# Building an antibody interface on a lysine-rich helical face of bS6

Two helices and their neighbouring loops give this site a mixed chemistry: several lysines, a few acids, small polar residues and an exposed phenylalanine. A binder has to answer the positive charge without losing the greasy contacts, and do both across two antibody chains. The target is the small ribosomal subunit protein bS6 from Candidatus Roizmanbacteria, and the binder is an antibody Fv. Every structure and binding effect described here was computed; nothing was measured.

Target sequence: MNNYEITFLLEDSKHTETIKKVIVELAGKVIEEKHWGKQSLVYPINKILVADYFTWKIQLAKDKLSGLKKTLNFDNHIIRFLLLKKEES

Starting design, heavy chain then light chain: VH: QVQLKESGPGLVAPSQSLSITCTVSGLSLSSYDMNWVRQPPGKGLEWLGMIDPLGKETYNSTLKSRLSISKDNSKSQIFLKMNSLQTIDDARYYCVRAGIVFYAMEYWGQGTLVTVSA VL: QAVVTQESALTTSPGETVTLTCRSSTGAITDDELVNWVQEKPDHLFTGLIGAVDDRFPGVPARFSGSLIGDKAALTITGAQTEDEAIYFCALGYNRLWVFGGGTKLTVL

In silico complex, binder last:
């Protein structure tokens, strides 16, 4: 199990329910959730000017990381995401 | 445990509309993509469209103008409506549940046969 | 739109290894197309076998495997059995849009 931080932008915050289920289905855990709220984008992304920002701390086995990325890349409710490996906690 | 059952009219006159209901048991519609797929007699599969957990619809671009997909989470039902049927629309119509990860078409209903005939 | 092409028919024998392929008109198939493999048996019985190129669904026999070979997606049956006689479809995902191949009829004699 490795620690990761995922930051993602959604149009509809209800989609967090689906993202949590994806992580759990991959035998991962959501450890912390930070919701930054709706924020204006400096530049439109796919004609979207306002997005809900989230930063989650998750635990996931290294061999499941590719599956998470593939699923999130295919997800048309996610405007953008960034996933970073973390060394502690 | 997961069961998908399509129910449709069987026979439809040319130029009329088709309505098919997929009744789902063993899962919540709020968690899964639900797809519609058809197979004309003696031919391959054609993906028609889907509706996702939040109710966003996506359609096959060649059929988009004639299709409408909706759902009722409280009744565990997904609906397909297709307008302006012709004999080329003869097919067995399936509802298909996608998995949460990878959106894979794991569970298929038994399908319902629709014949377009005068 | 992509055209997805499969062999129309293949014949094998019990115990043999057979590989079915899936090709896209738009270029090489990669992990991004989340390739599905679906089996159709008599009486219109459809069962998902594999998603995301190589992820076998629960209950699917280990003799079924998926891979990418060159520009194609592949379904390999290692040690084919008589009950594997079926039609096999691949499906490619393009931004939540799905395109099926024409299907391969596998005969096991």
């Amino acid at each position: 199990m490795n620690n990761y931080e995922i930051t993602f932008l959604l149009e509809d915050s209800k989609h967090t329910e689906t993202i949590k289920k994806v992580i759990v289905e991959l035998a991962g855990k959501v450890i912390e959730e930070k919701h930054w709220g709706k924020q204006s984008l400096v530049y439109p992304i796919n004609k979207i000017l306002v997005a809900d920002y989230f930063t989650w701390k998750i635990q996931l086995a290294k061999d499941k990381l590719s599956g998470l990325k593939k699923t999130l890349n295919f997800d048309n409710h996610i405007i953008r995401f960034l996933l970073l490996k973390k060394e502690e906690s | 445990q997961v069961q998908l059952k399509e129910s449709g009219p069987g026979l439809v006159a040319p130029s009329q509309s088709l309505s098919i209901t997929c009744t789902v048991s063993g899962l919540s519609l709020s968690s899964y993509d639900m797809n519609w797929v058809r197979q004309p007699p003696g031919k391959g599969l054609e993906w028609l469209g889907m509706i996702d957990p939040l109710g966003k619809e996506t359609y096959n671009s060649t059929l988009k103008s004639r299709l409408s997909i909706s759902k009722d989470n409280s009744k565990s039902q997904i609906f397909l409506k297709m307008n302006s049927l012709q004999t080329i629309d003869d097919a067995r119509y399936y509802c298909v549940r996608a998995g949460i990860v990878f959106y894979a078409m794991e569970y298929w209903g038994q399908g319902t046969l629709v014949t377009v005939s005068a | 739109q992509a055209v997805v092409t499969q062999e129309s028919a293949l014949t094998t024998s019990p115990g043999e290894t057979v590989t079915l392929t899936c090709r896209s008109s738009t270029g090489a198939i990669t992990d991004d197309e989340l390739v599905n493999w679906v089996q159709e048996k008599p009486d219109h019985l459809f069962t998902g076998l594999i998603g995301a190129v190589d992820d076998r669904f629960p209950g699917v026999p280990a003799r079924f495997s998926g891979s990418l070979i060159g520009d194609k997606a592949a379904l390999t049956i290692t040690g084919a059995q008589t009950e594997d006689e079926a039609i096999y479809f691949c499906a490619l995902g393009y931004n939540r849009l799905w395109v099926f191949g024409g299907g391969t009829k596998l005969t096991v004699l």

Residue numbers simply count along each chain as shown, rather than following an antibody numbering scheme. Each variant was built on the current lead, which at first was the starting design.

## The light-chain edge: CDR-L1 near K70 and F74

The first variant combined two light-chain swaps, D31S and L34P. Predicted binding was weaker, so the current lead stayed unchanged. In the lead, light-chain D31 formed a salt bridge with target K70, while light-chain L34 packed against target F74. The variant had no reliably modelled pose, so its new contacts are unknown. A likely reason is that serine cannot supply the negative charge that faced K70, though the proline swap may have contributed.

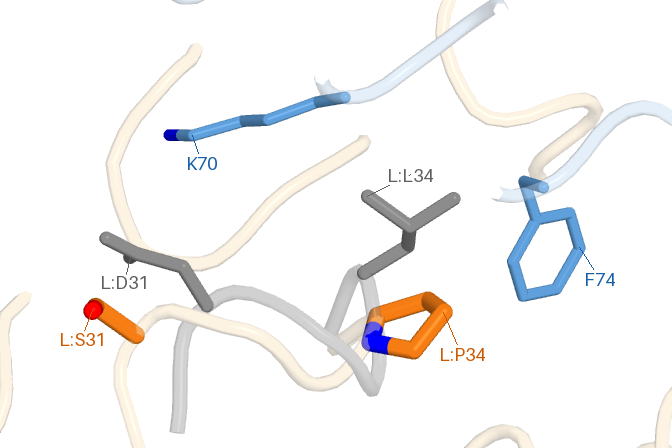
Light-chain D31S and L34P, laid onto the earlier design's pose, with the old side chains in gray, the new ones in orange and target K70 and F74 in blue. In every panel, a dashed line is a polar contact in that particular model; the text goes by what most predictions agree on, which may be fewer bonds.

## CDR-H3 and CDR-L3 around F74

Next came heavy-chain Y103R with light-chain N95I. This variant was far inferior by the computed score and was not carried forward. Heavy-chain Y103 had packed on target T71 and F74, with its side chain hydrogen-bonded to the backbone of T71; light-chain N95 had no steady contact. The model gave no trustworthy placement for either replacement. Trading an aromatic ring for a charged, flexible chain probably suited F74 poorly, but the pair was not separated.

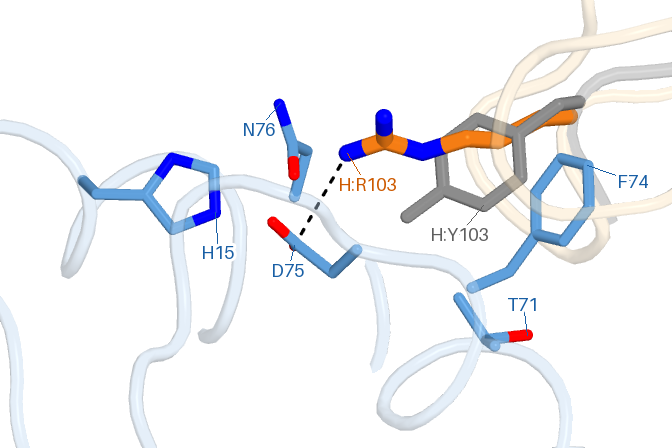
Heavy-chain Y103R, with target H15, T71, F74, D75 and N76.

Heavy-chain Y103L was then paired with light-chain R96H, and predicted affinity fell sharply; the lead was kept. Leucine is greasy but has neither tyrosine's ring nor its hydroxyl. On the other chain, R96 had packed on target F74 and N76, and histidine is shorter and usually less positively charged. Either loss could have mattered. Without a dependable pose for the variant, the contacts cannot say which did.

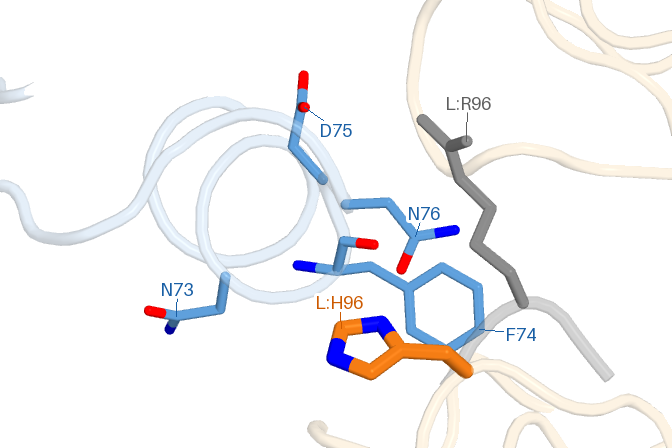
Light-chain R96H, with target N73, F74, D75 and N76.

Two neighbouring heavy-chain swaps, F102Y and Y103F, left predicted affinity about the same, and the current lead was retained. Y102 still packed on target G67 and kept its backbone hydrogen bond to T71, but lost the packing on K70. F103 gave up the side-chain hydrogen bond to T71's backbone, yet still packed on T71 and F74 and added D75. The likely reading is that an aromatic ring at each position preserved most of what counted.

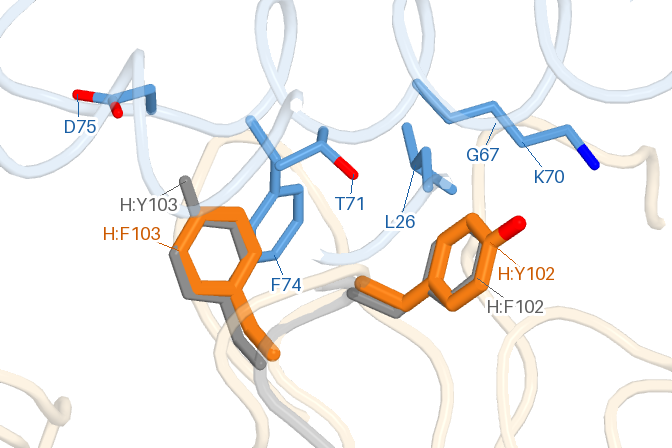
Heavy-chain F102Y and Y103F, with target L26, G67, K70, T71, F74 and D75.

## CDR-H2 over the H77 loop

Heavy-chain D52E and light-chain D31S were combined next. The variant was predicted to impair binding, and neither swap was kept. Heavy-chain D52 had hydrogen-bonded to target H77 and packed against it; glutamate keeps the charge but is longer, which may have disturbed a close fit. Light-chain D31S again removed the acid facing K70. The new pose was too uncertain to divide the loss between them.

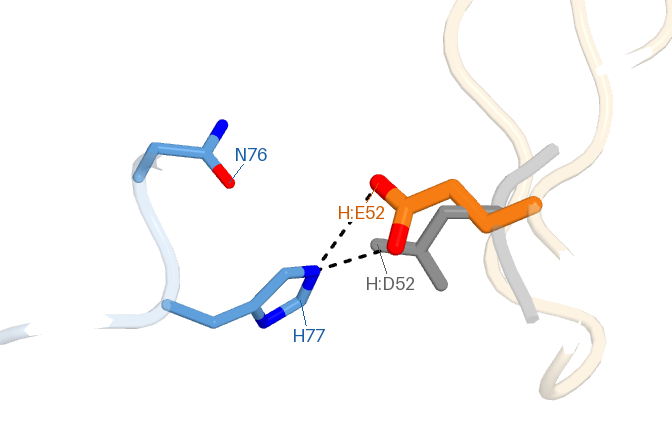
Heavy-chain D52E, with target N76 and H77.

With heavy-chain K56S and Y103E together, predicted binding was much weaker, and the lead did not change. Heavy-chain K56 had packed on target N76 and H77, a reach that short serine would struggle to match. At 103, glutamate replaced the aromatic ring beside F74 with a negative charge, close to the target's own D75. That is a plausible source of trouble, although no confident model of the variant was available to confirm it.

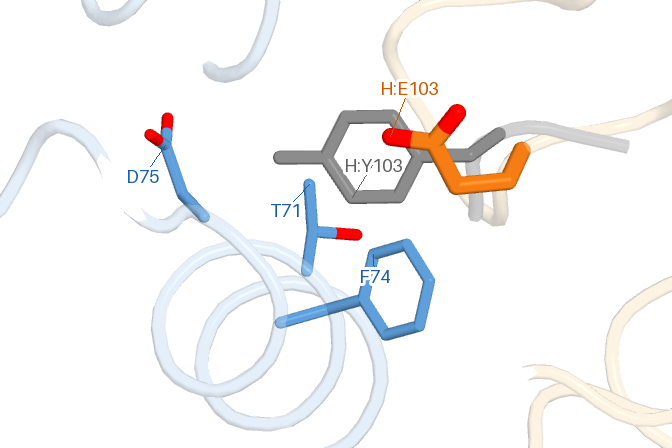
Heavy-chain Y103E, with target T71, F74 and D75.

Heavy-chain L54D, paired with light-chain Y94I, produced essentially no change in predicted affinity, and the current lead stood. L54 had packed on target D12, K14, H15 and H77. D54 kept only the H77 packing but gained hydrogen bonds to H15 and T18. New polar contacts may therefore have offset the lost greasy ones. Light-chain position 94 had no steady target contact before or after.

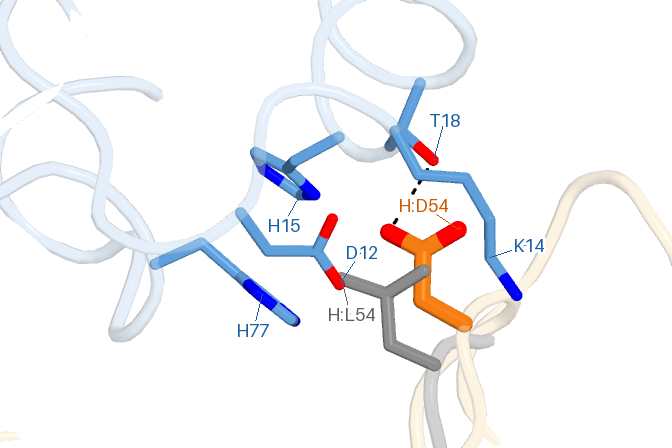
Heavy-chain L54D, with target D12, K14, H15, T18 and H77.

## CDR-H1 at K21, and CDR-L3 across the site

Heavy-chain S31D and light-chain R96K came next, and predicted binding was stronger. Both swaps entered the current lead. Heavy-chain S31 had hydrogen-bonded to target K21; D31 formed a salt bridge with it instead, a natural match of opposite charges. Light-chain K96 held the same packing on F74 and N76 as arginine had, and heavy-chain I100 gained packing on T18. The gain belongs to the pair, since neither swap was tested alone.

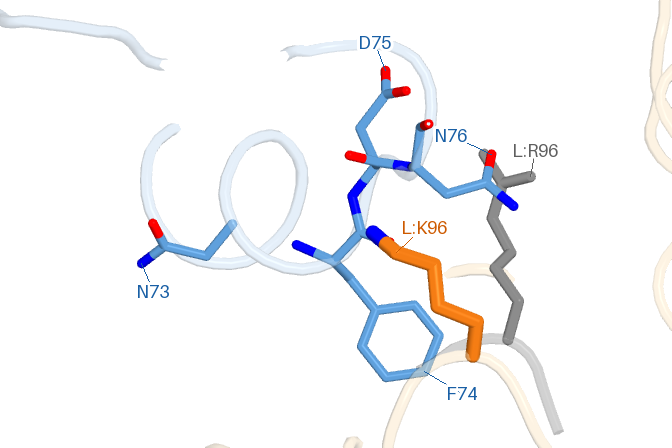
Light-chain R96K, with target N73, F74, D75 and N76.

From that new lead, heavy-chain S30Y and light-chain K96L were tried together. Predicted affinity decreased greatly, and both were dropped. Heavy-chain S30 had only grazed target K21, so a bulky tyrosine had little established contact to build on. Leucine at light-chain 96 removed a positive charge from a spot near D75, which may have been costly. The variant's pose could not be modelled with confidence.

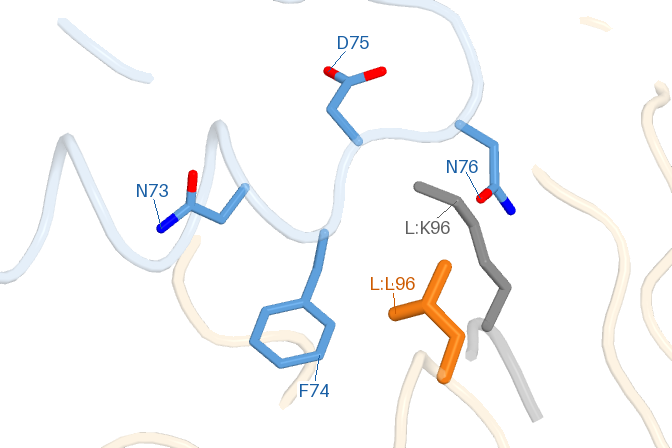
Light-chain K96L, with target N73, F74, D75 and N76.

## The CDR-H3 tip and its support

Heavy-chain M34F and F102G made a variant that was inferior by the computed score, so the lead carried on as before. M34 touched no target residue steadily, and neither did F34. At 102, glycine kept the backbone hydrogen bond to target T71 but lost the packing on G67 and K70. That missing side-chain surface is the likeliest cause, even though light-chain K96 gained a hydrogen bond to the backbone of N73.

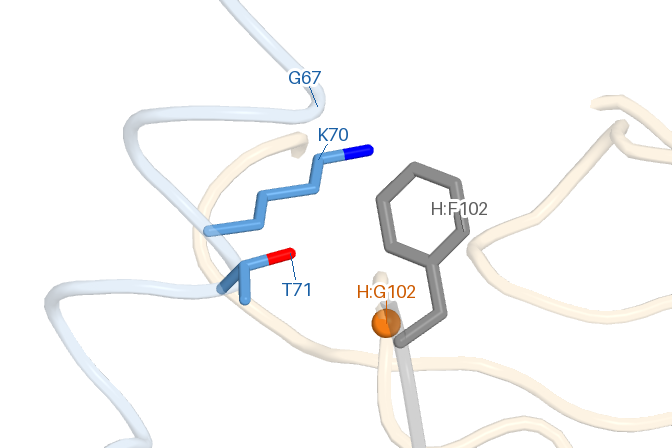
Heavy-chain F102G, with target G67, K70 and T71.

Heavy-chain S30D and Y103S were predicted to impair binding and were left out of the lead. D30 remained at the margin of target K21, just as serine had been. S103 still packed on F74 but lost T71, both the packing and the hydrogen bond to its backbone. Nearby, heavy-chain I100 lost T18 and V101 lost V22. Serine was probably too small to fill tyrosine's place.

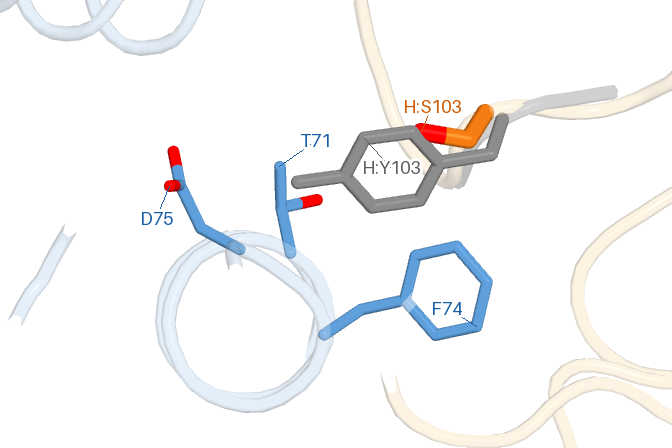
Heavy-chain Y103S, with target T71, F74 and D75.

Heavy-chain D31Y joined light-chain L34W in the next variant, and predicted binding became far weaker; the lead was unaltered. Tyrosine removed the negative charge that had paired with target K21. Light-chain L34 had by then been packing on both K70 and F74, and tryptophan is much larger, so crowding is possible. The modelled pose was too unsure to show which swap did the damage.

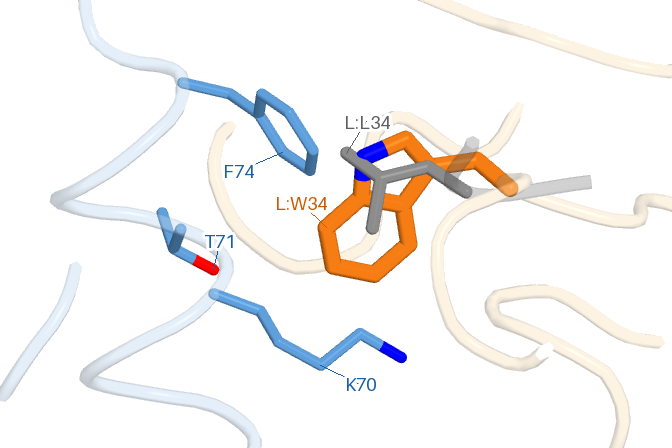
Light-chain L34W, with target K70, T71 and F74.

## CDR-H1 revisited, with the neighbouring loops

Two threonines were placed side by side in the heavy chain, S30T and D31T. The variant was predicted to improve binding, and both became part of the current lead. T30 formed a backbone hydrogen bond to target K21, where serine had barely reached it. T31 gave up the salt bridge but hydrogen-bonded to K21 and packed on it. Small polar side chains that also offer a methyl group may suit the lysine's long chain. Heavy-chain I100 meanwhile exchanged T18 for E25.

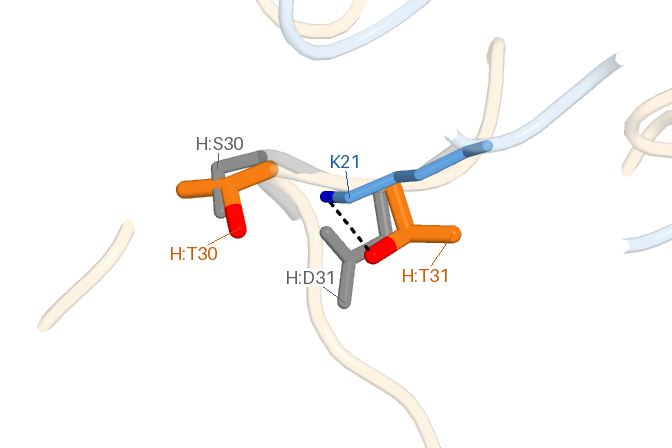
Heavy-chain S30T and D31T, with target K21.

Heavy-chain P53I and light-chain L34Y were then combined, and the result was far inferior by the computed score. Neither was adopted. Heavy-chain P53 had made only a marginal approach to target T18, while light-chain L34 packed on K70 and F74. Tyrosine is bulkier and more polar than leucine, which may have fitted badly there, but isoleucine's share is unknown and no firm pose was available.

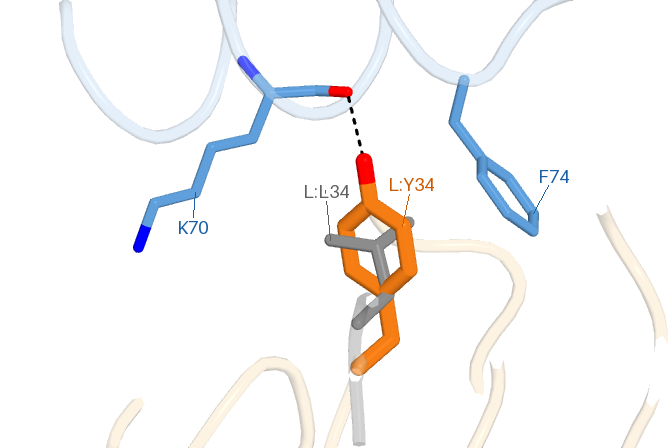
Light-chain L34Y, with target K70 and F74.

Heavy-chain D33H and light-chain E33D followed, and predicted affinity was higher, so both joined the lead. Neither original residue had a steady target contact, and the new ones only skimmed T18 and K70 respectively. The larger changes were elsewhere in the heavy chain: M50 packed on F74, K56 formed a salt bridge with E11, and Y103 packed on T18 while losing its hydrogen bond to T71's backbone. Light-chain D31 lost its packing on K70. The direct contacts of the two swaps do not explain the gain.

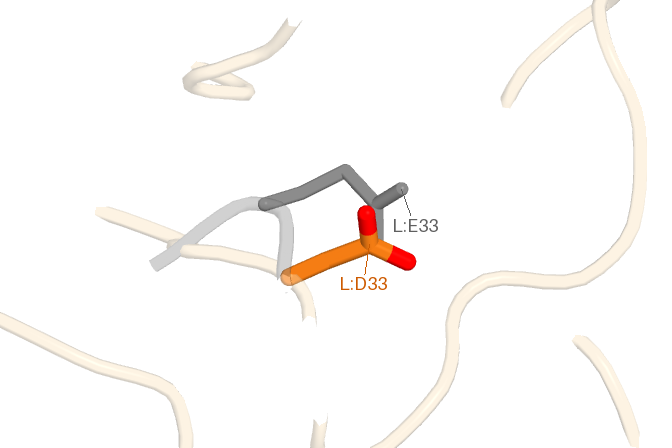
Light-chain E33D, with the old binder laid onto the new pose and no target residue close enough to be drawn.

## The complete interface

That last variant was the best overall, with a large predicted improvement over the start. It carries heavy-chain S30T, S31T and D33H, plus light-chain E33D and R96K.

Final design, heavy chain then light chain: VH: QVQLKESGPGLVAPSQSLSITCTVSGLSLTTYHMNWVRQPPGKGLEWLGMIDPLGKETYNSTLKSRLSISKDNSKSQIFLKMNSLQTIDDARYYCVRAGIVFYAMEYWGQGTLVTVSA VL: QAVVTQESALTTSPGETVTLTCRSSTGAITDDDLVNWVQEKPDHLFTGLIGAVDDRFPGVPARFSGSLIGDKAALTITGAQTEDEAIYFCALGYNKLWVFGGGTKLTVL

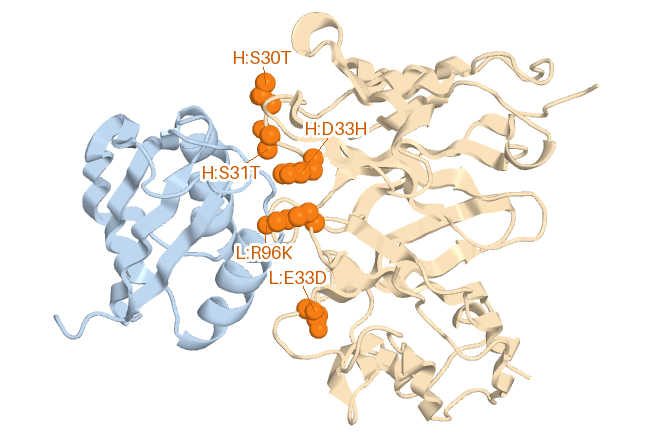
The whole final complex, with the target in pale blue, the binder in pale orange and the side chains that differ from the start as orange spheres.

## What this target wants from a binder

The predictions favor an aromatic residue at heavy-chain 103, beside target F74 and T71. Arginine, leucine, glutamate and serine all appeared in weaker variants, whereas phenylalanine held level, though every one came with a second swap. Heavy-chain 102 also seems to want a ring; glycine kept the backbone bond but not the packing.

At target K21, heavy-chain 31 favors a compact polar residue: aspartate and threonine both appeared in predicted gains, so a negative charge is useful but not essential. Tyrosine is best avoided at 30 and 31. Light-chain 96 favors lysine near N73, D75 and N76, with histidine and leucine the doubtful choices.

Light-chain L34 is worth keeping, since proline, tryptophan and tyrosine all coincided with losses. Light-chain D31 also looks worth keeping, although its final contact with K70 is through its backbone. In CDR-H2, the safer course is to retain D52 and K56, while position 54 appears to tolerate either leucine or aspartate. Because the swaps were paired throughout, these are leanings for each position, not isolated effects.